The target is a tetrapod glutathione transferase: MAEKPMLHYLNARGRMESTRWLLAPAGVEFEEIYLKSAEDLDKLRNDGSLMFQQVPMVEIDGMKLVQTRAILNYIASKYNLYGKDIKERALIDMYTEGIADLGEMILLLPICPPEEKDAKIALIKEKTKNRYFSAFEKVSETELSLEASRKIVAGHSWGH

The starting design is a 92-residue minibinder: GKKRRKKLKKKLKRIVKKIKKMPPKSPKARRAYDLLQKIVLKLPGQFPDQLHELLQGDDEDQDEVYDFVAANFEGNEEYLDELEKVVDAKEN

This is the structural model for those sequences.
């Protein structure tokens, strides 16, 4: 009997949000274990659960995976969302790397100057739209995987 | 251990308080926020929402949030030193 993936992170969108958005459309039930204090982080560090002393961490299939990209690649592969062959995976990787700066902009929204926040959100939305149109026009057989990735980016972009 | 975290926490509190007192459109404030963003990208991204909470929230009941953020600077103390240089710099 397979146990649910367990997501260890703060109660925040941050670096775990893309994993949440991938699991939900895959129809995978998961649990969230929120870190609320330095003691919670210390416990994971002392247990040897954090290879690089940081969250996000996902417990899945007897493993304790760290690093957002490694987590996403494993889940996408496990649930058949990471292309059907090497060519499709390369295309998915190209698009993912091509939108990585949007991911960074979303990550940094909480710590931008308050008066610049609305302008930054507008910029993120515009870049997301441009990336979406480009990806949609080029895609044939990887549309499902790109759609999942697009939803993850779109979900992060508006932080609403 | 705990001694180092307390030192980091004290330094972090001083830095955050200085940033909160800066005129919002000043060049110094912009440099401070630019550096904060660069640091978040270099450190494992565990605290941008918590750092936002410190910069925007009431400073009297945030001790556990400061503990959490300080814990994330353990092993990366040079970034707090860089922030300190920016907030302590004189404008010419």

Every complex here is a computer model, and every binding outcome is a prediction rather than a measurement.

The site has two main parts. The binder's second and third helices lie against a greasy target patch formed by Leu107, Leu108 and the loop from Pro110 to Pro113, flanked by Glu104 and Glu116. Its first and fourth helices face the target's Leu10, Ser37, Asp42 and Arg45. Between these parts, a binder loop reaches the target's Tyr9, Gln54 and Val55. Each step mutates the binder and is compared with the baseline, the best design so far.

Before we order Gln37 to Asn with Leu41 to Met, do we expect binding to suffer?

Result: Yes, predicted binding suffers, and the baseline stays. Both residues sit on the binder's second helix, where Gln37 rests on the target's Leu108 and Ile111, and Leu41 on its Glu104 and Leu108. Asparagine has less reach and methionine is more flexible, so either might loosen the fit, but the variant has no reliable pose to inspect.

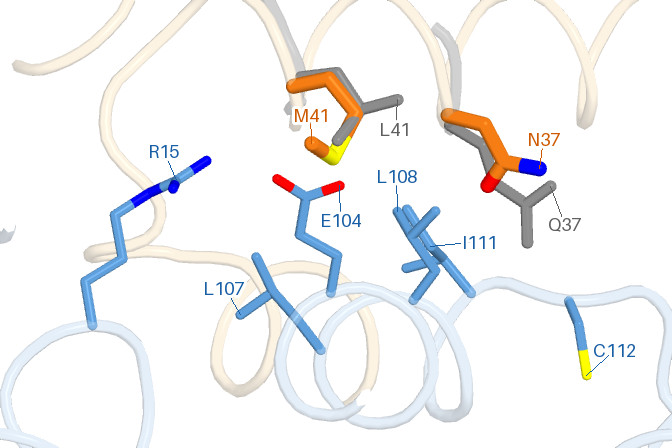
Leu41 to Met and Gln37 to Asn beside the target's Glu104, Leu108 and Ile111, with old side chains gray, new ones orange and target residues blue. Throughout, dashed lines are the polar contacts of just the one model drawn; the text counts only contacts that most of the models share.

Does Leu36 to Ala with Ala71 to Pro make a better or a worse binder?

Result: A worse one, by prediction, so both are dropped. The binder's Leu36 only grazes the target's Ile111, while its Ala71, in the fourth helix, makes a backbone hydrogen bond to the target's Arg45. Proline may distort that helix, though the new placement is too uncertain to tell.

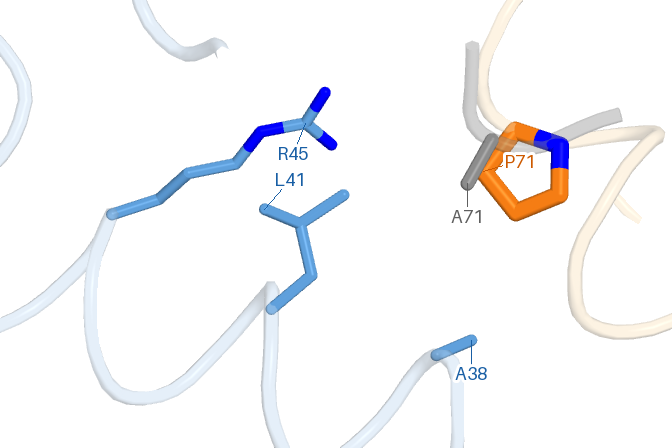
Ala71 to Pro near the target's Ala38, Leu41 and Arg45.

Does the variant with Lys25 to Leu and Leu51 to Asp retain less affinity than the baseline?

Result: Yes, it is predicted to retain less and is set aside. The binder's Lys25, in a loop, brushes the target's Glu115, and its Leu51, in the third helix, lies against the target's Ile111. No dependable pose emerges, but putting a carboxylate against a hydrophobic side chain is a plausible cost.

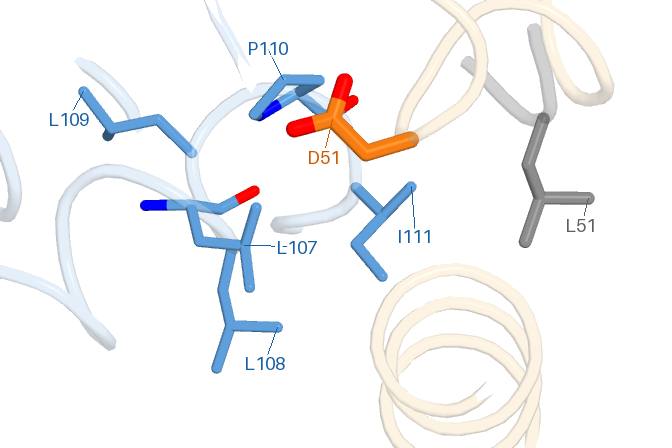
Leu51 to Asp, laid onto the earlier design's pose, near the target's Leu107, Pro110 and Ile111.

How would you categorise Gln37 to Ile with Leu41 to Trp: affinity-enhancing, reducing or neutral?

Result: Strongly affinity-reducing in the model, and the baseline stands. The original residues both cover the target's Leu108, and the variant cannot be placed with confidence. More hydrophobic side chains sound suitable for this patch, but a branched isoleucine and a bulky indole may not fit it.

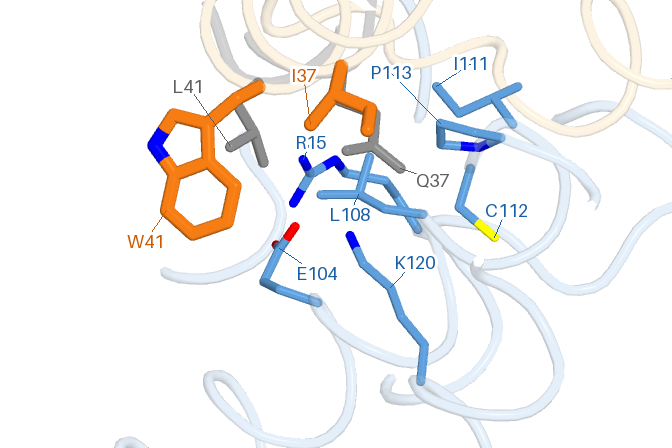
Gln37 to Ile and Leu41 to Trp by the target's Glu104, Leu108 and Ile111.

If we order Gln37 to Ala with His52 to Ile, should we expect it to hurt binding?

Result: No, the prediction is essentially neutral, so the baseline stays. The binder's Ala37 keeps the target's Leu108 but loses Ile111. In the third helix, Ile52 gives up histidine's hydrogen bond to the backbone of the target's Pro110, yet packs against both Pro110 and Ile111. The binder's Val40 also gains a backbone hydrogen bond to the target's Arg15. Gains and losses may cancel.

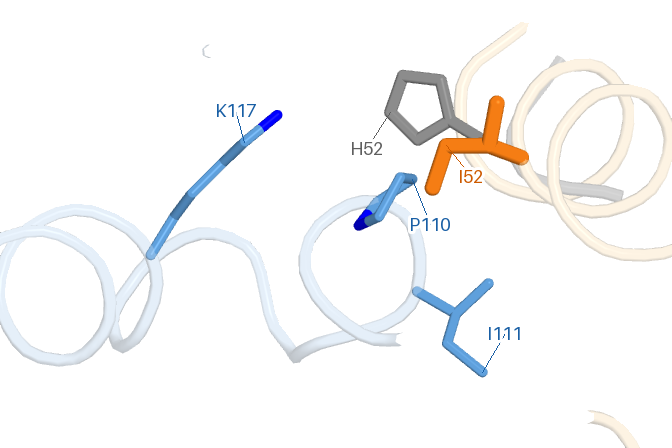
His52 to Ile beside the target's Pro110, Ile111 and Lys117.

Is the binder better or worse with Gln37 to Phe and Phe68 to Leu?

Result: Far worse, the model predicts, and neither is kept. The binder's Phe68, on the fourth helix, ordinarily sits against the target's Leu10 and Ser37. Shrinking it could weaken that side while a ring at position 37 crowds the other, although no trustworthy pose shows this.

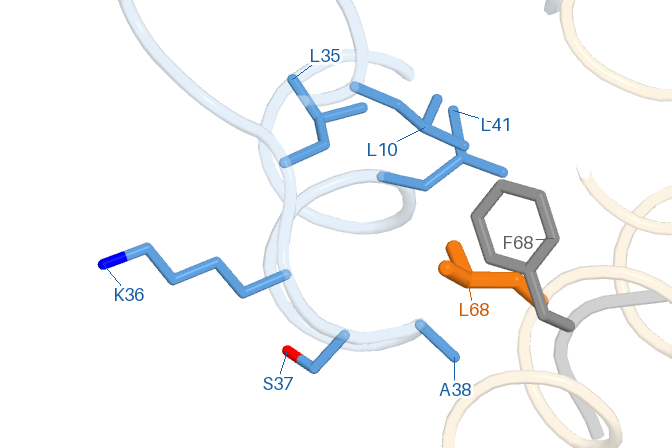
Phe68 to Leu among the target's Leu10, Leu35, Ser37 and Leu41.

Does Pro44 to Gly with Gln46 to Asp leave less affinity than the baseline has?

Result: No, predicted affinity is about the same, and the baseline is unchanged. In the binder's central loop, Gly44 only skims the target's Arg15 and Gln54, where proline packed against Gln54. Asp46 leaves the target's Val55, hydrogen-bonds to Tyr9 and the Arg15 backbone, and nestles against both residues and Gly14. The binder's Leu43 adds a backbone hydrogen bond to the target's Gln54. The new bonds perhaps offset a floppier loop.

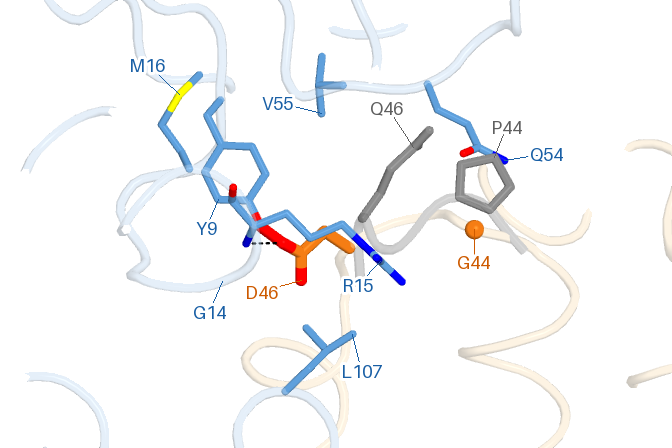
Gln46 to Asp and Pro44 to Gly near the target's Tyr9, Arg15, Gln54 and Val55.

Is Arg5 to Glu with Leu41 to Phe affinity-enhancing, reducing or neutral?

Result: Sharply affinity-reducing, as computed, so we discard it. The binder's Arg5, in the first helix, forms a salt bridge with the target's Asp42, though it also lies near the target's Arg45. Glutamate could repel Asp42, and phenylalanine may be too large against the target's Glu104 and Leu108. With no credible pose, both remain guesses.

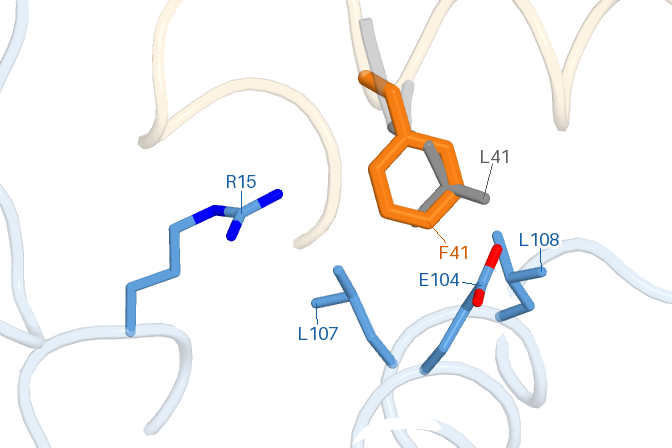
Leu41 to Phe beside the target's Arg15, Glu104, Leu107 and Leu108.

Before Arg5 to Leu with Arg30 to Glu goes on the order sheet, does it hurt binding?

Result: Yes, binding is expected to suffer, and the baseline holds. The binder's Arg5 pairs with the target's Asp42, and its Arg30, on the second helix, with the target's Glu116. Neither replacement can form such a salt bridge, which is a likely explanation, although the variant's position is unresolved.

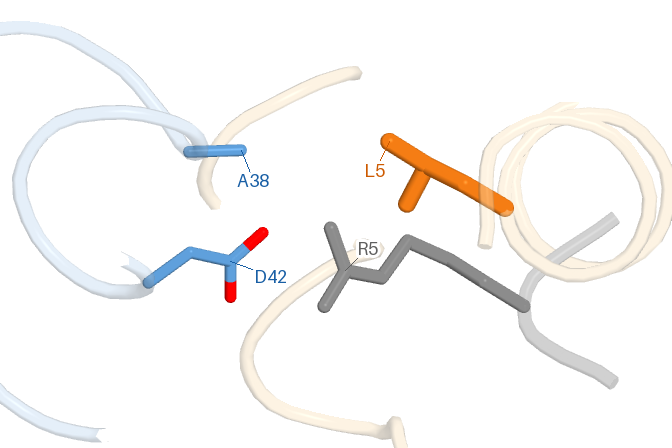
Arg5 to Leu near the target's Ala38 and Asp42.

Would Gln37 to Met with Phe68 to Val give a better or a worse binder?

Result: A much worse binder is predicted, and we pass over it. The model cannot settle where it sits, so we cannot see what becomes of the packing on the target's Leu108 and Ile111, or Leu10 and Ser37. Both smaller replacements for the binder's Phe68 accompany large losses, suggesting that the ring matters, but position 37 changes both times too.

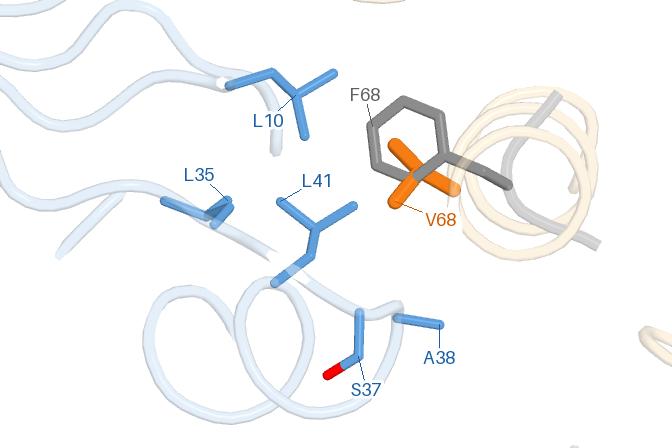
Phe68 to Val among the target's Leu10, Leu35, Ser37 and Leu41.

With Gln46 to His and Ala71 to Glu, does the variant hold less affinity than the baseline?

Result: Yes, it holds less by prediction and goes no further. The original residues meet the target's Val55 and Arg45, respectively. Glutamate near arginine looks attractive, but Ala71 binds through its backbone, and a longer side chain need not point usefully. Histidine may also fit the loop poorly. The pose is too doubtful to decide.

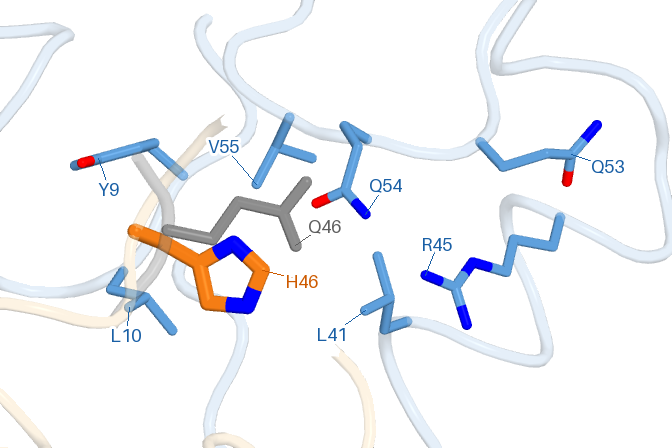
Gln46 to His near the target's Tyr9, Gln54 and Val55.

Where does Asp67 to Glu with Asn72 to Gln belong: affinity-enhancing, reducing or neutral?

Result: Affinity-enhancing in the prediction, and this becomes the baseline. Both fourth-helix side chains grow by a methylene. The binder's Asn72 hardly reaches the target's Arg45, whereas Gln72 makes a backbone hydrogen bond to the target's Gln54. Glu67 trades a faint touch on the target's Ala38 for a position near its Glu39, a like charge that hardly explains a gain. The binder's Phe68 picks up the target's Leu41, while its Pro48 loses the target's Leu107. The helix may simply seat better.

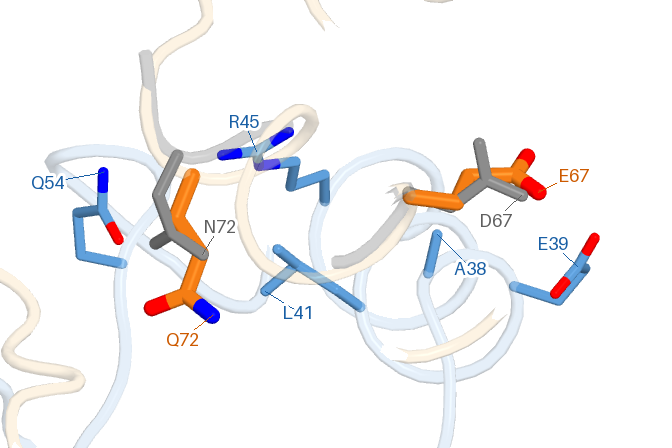
Asn72 to Gln and Asp67 to Glu near the target's Ala38, Glu39, Arg45 and Gln54.

Suppose we order Leu43 to Ala with Gln46 to Asn: does binding suffer?

Result: No, the pair is predicted to help, and both are carried forward. In the current baseline, the binder's Gln46 leans on and hydrogen-bonds to the target's Arg15; the shorter Asn46 does both with Tyr9 instead. Like Asp46 earlier, it suggests that a short polar group suits Tyr9. Position 43, ending the second helix, just brushes the target's Arg15 either way, while the binder's Val40 gains the target's Leu107. Either mutation could be responsible.

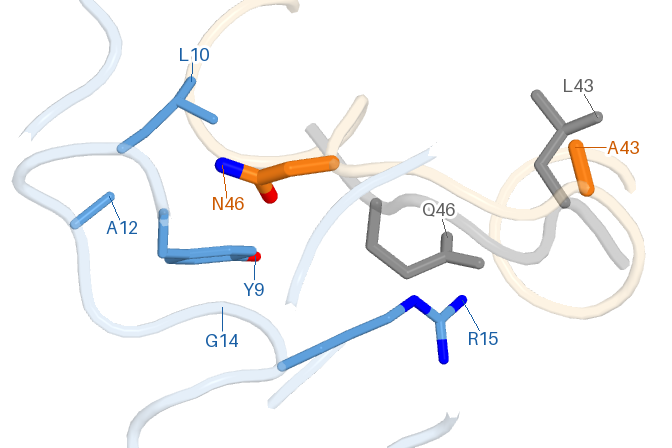
Gln46 to Asn and Leu43 to Ala by the target's Tyr9, Gly14 and Arg15.

Do Leu41 to Thr and Ala43 to Leu together make a better or a worse binder?

Result: A far worse one in the model, so the baseline remains. The binder's Thr41 still meets the target's Glu104 but loses Leu108, and the restored Leu43 makes only glancing contact with the target's Arg15. The binder's Asp49 and Phe68 also lose the target's Ala12 and Lys36, respectively. Losses so far apart hint at a shift of the whole binder.

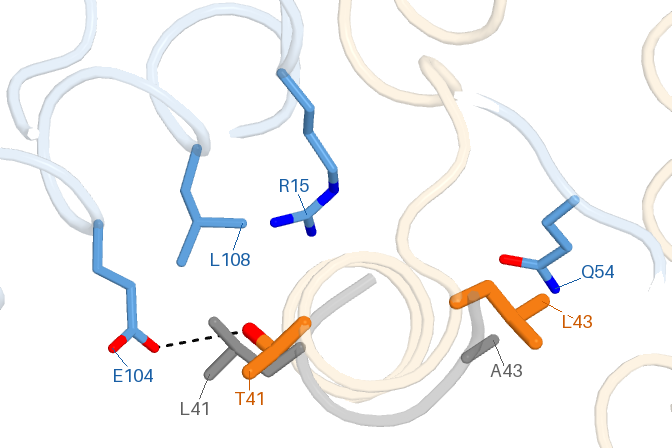
Leu41 to Thr and Ala43 to Leu near the target's Arg15, Gln54, Glu104 and Leu108.

Does the variant with Asp34 to Lys and Pro44 to Arg retain less affinity than the baseline?

Result: No, it is predicted to hold more and becomes the new baseline. The binder's Asp34, on the second helix, has no stable partner, but Lys34 lies along the target's Pro113 and forms a salt bridge with Glu116. Where Pro44 simply packs against the target's Gln54, Arg44 makes a backbone hydrogen bond to it and hydrogen-bonds to the target's Gln67.

Nearby, the binder's Arg30 gains packing against the target's Pro113, its Gln37 bonds to the Leu108 backbone, and its Ala43 backbone bonds to Gln54. The binder's Val40, Asp49 and Gln50 lose the target's Leu107, Ala12 and Leu10, respectively. Better charge matching and new hydrogen bonds plausibly outweigh those losses.

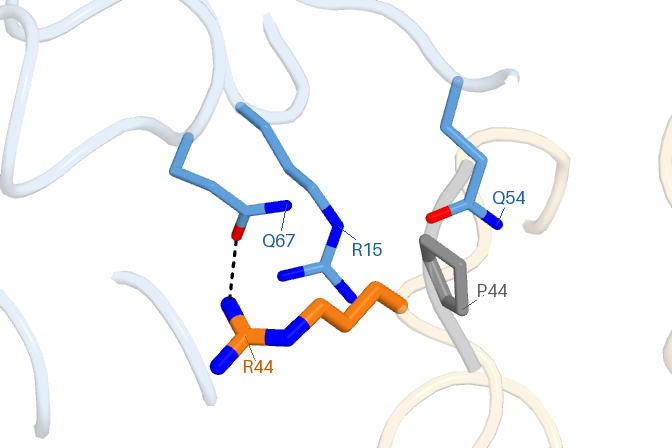
Pro44 to Arg beside the target's Arg15, Gln54 and Gln67.

On this baseline, is Leu41 to Thr with Ala43 to Leu affinity-enhancing, reducing or neutral?

Result: Heavily affinity-reducing, the model says again, and it is not kept. This time no convincing pose appears. The binder's Ala43 now makes a backbone hydrogen bond to the target's Gln54, which a larger side chain might disturb, while Leu41 supplies the packing on the target's Glu104 and Leu108.

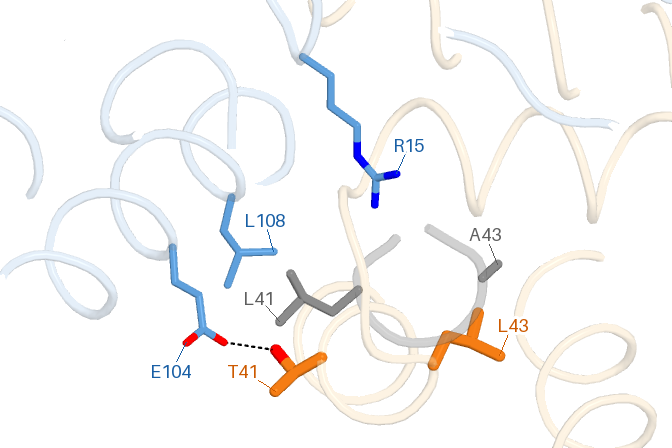
Leu41 to Thr and Ala43 to Leu by the target's Arg15, Glu104 and Leu108.

Before ordering Leu41 to Thr with His52 to Ser, should we expect harm to binding?

Result: No, it is computed to be essentially neutral, and the baseline stays. The binder's Thr41 loses the target's Leu108 but keeps Glu104 and adds a hydrogen bond to it. Ser52 preserves histidine's packing and hydrogen bond to the target's Pro110 backbone, and the binder's Leu51 gains the target's Ile111. Threonine can therefore be tolerated. That points toward Leu43 in the two large losses, unless Ser52 compensates here.

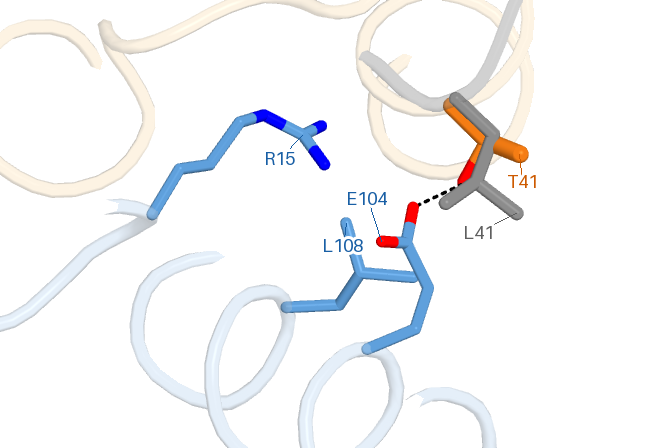
Leu41 to Thr near the target's Arg15, Glu104 and Leu108.

The best design carries Asp34 to Lys, Leu43 to Ala, Pro44 to Arg, Gln46 to Asn, Asp67 to Glu and Asn72 to Gln. It is predicted to bind far better than the start, with a confidently modelled interface.

Its sequence is: GKKRRKKLKKKLKRIVKKIKKMPPKSPKARRAYKLLQKIVLKARGNFPDQLHELLQGDDEDQDEVYEFVAAQFEGNEEYLDELEKVVDAKEN

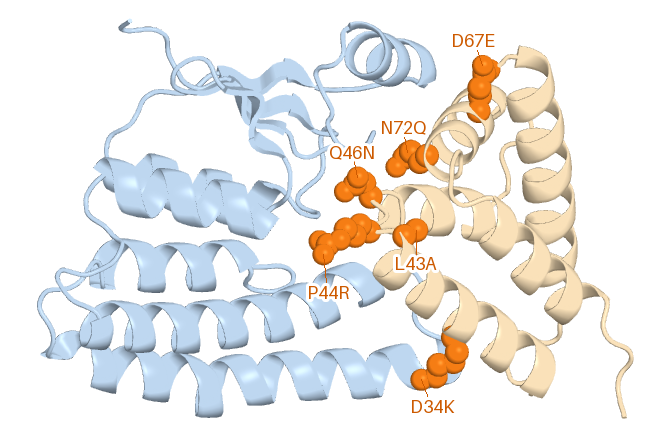
The whole final complex, with the target pale blue, the binder pale orange and side chains that differ from the start as orange spheres.

So what does this target want? Since the mutations come in pairs, preferences at single positions are inferences. The predictions favor positive binder residues at 30 and 34 facing the target's Glu116, and at 5 facing its Asp42. They favor close packing over the target's Leu107 to Pro114 from the binder's Tyr33, Gln37, Val40, Leu41 and Pro48, with some latitude at 52.

In and beside the central loop, they favor a small residue at binder position 43, arginine at 44 and a short polar side chain at 46, hydrogen-bonding to the target's Gln54, Gln67 and Tyr9. On the fourth helix, they favor the ring of Phe68 against the target's Leu10 and Leu35 to Leu41, with Ala71 and Glu74 meeting the target's Arg45. Glu67 and Gln72 are favored together, though neither has a steady contact in the final model.

The predictions discourage aromatic bulk at binder positions 37 and 41, restoring leucine at 43, shrinking Phe68, acidic residues at 5, 30 or 51, and proline or glutamate at 71.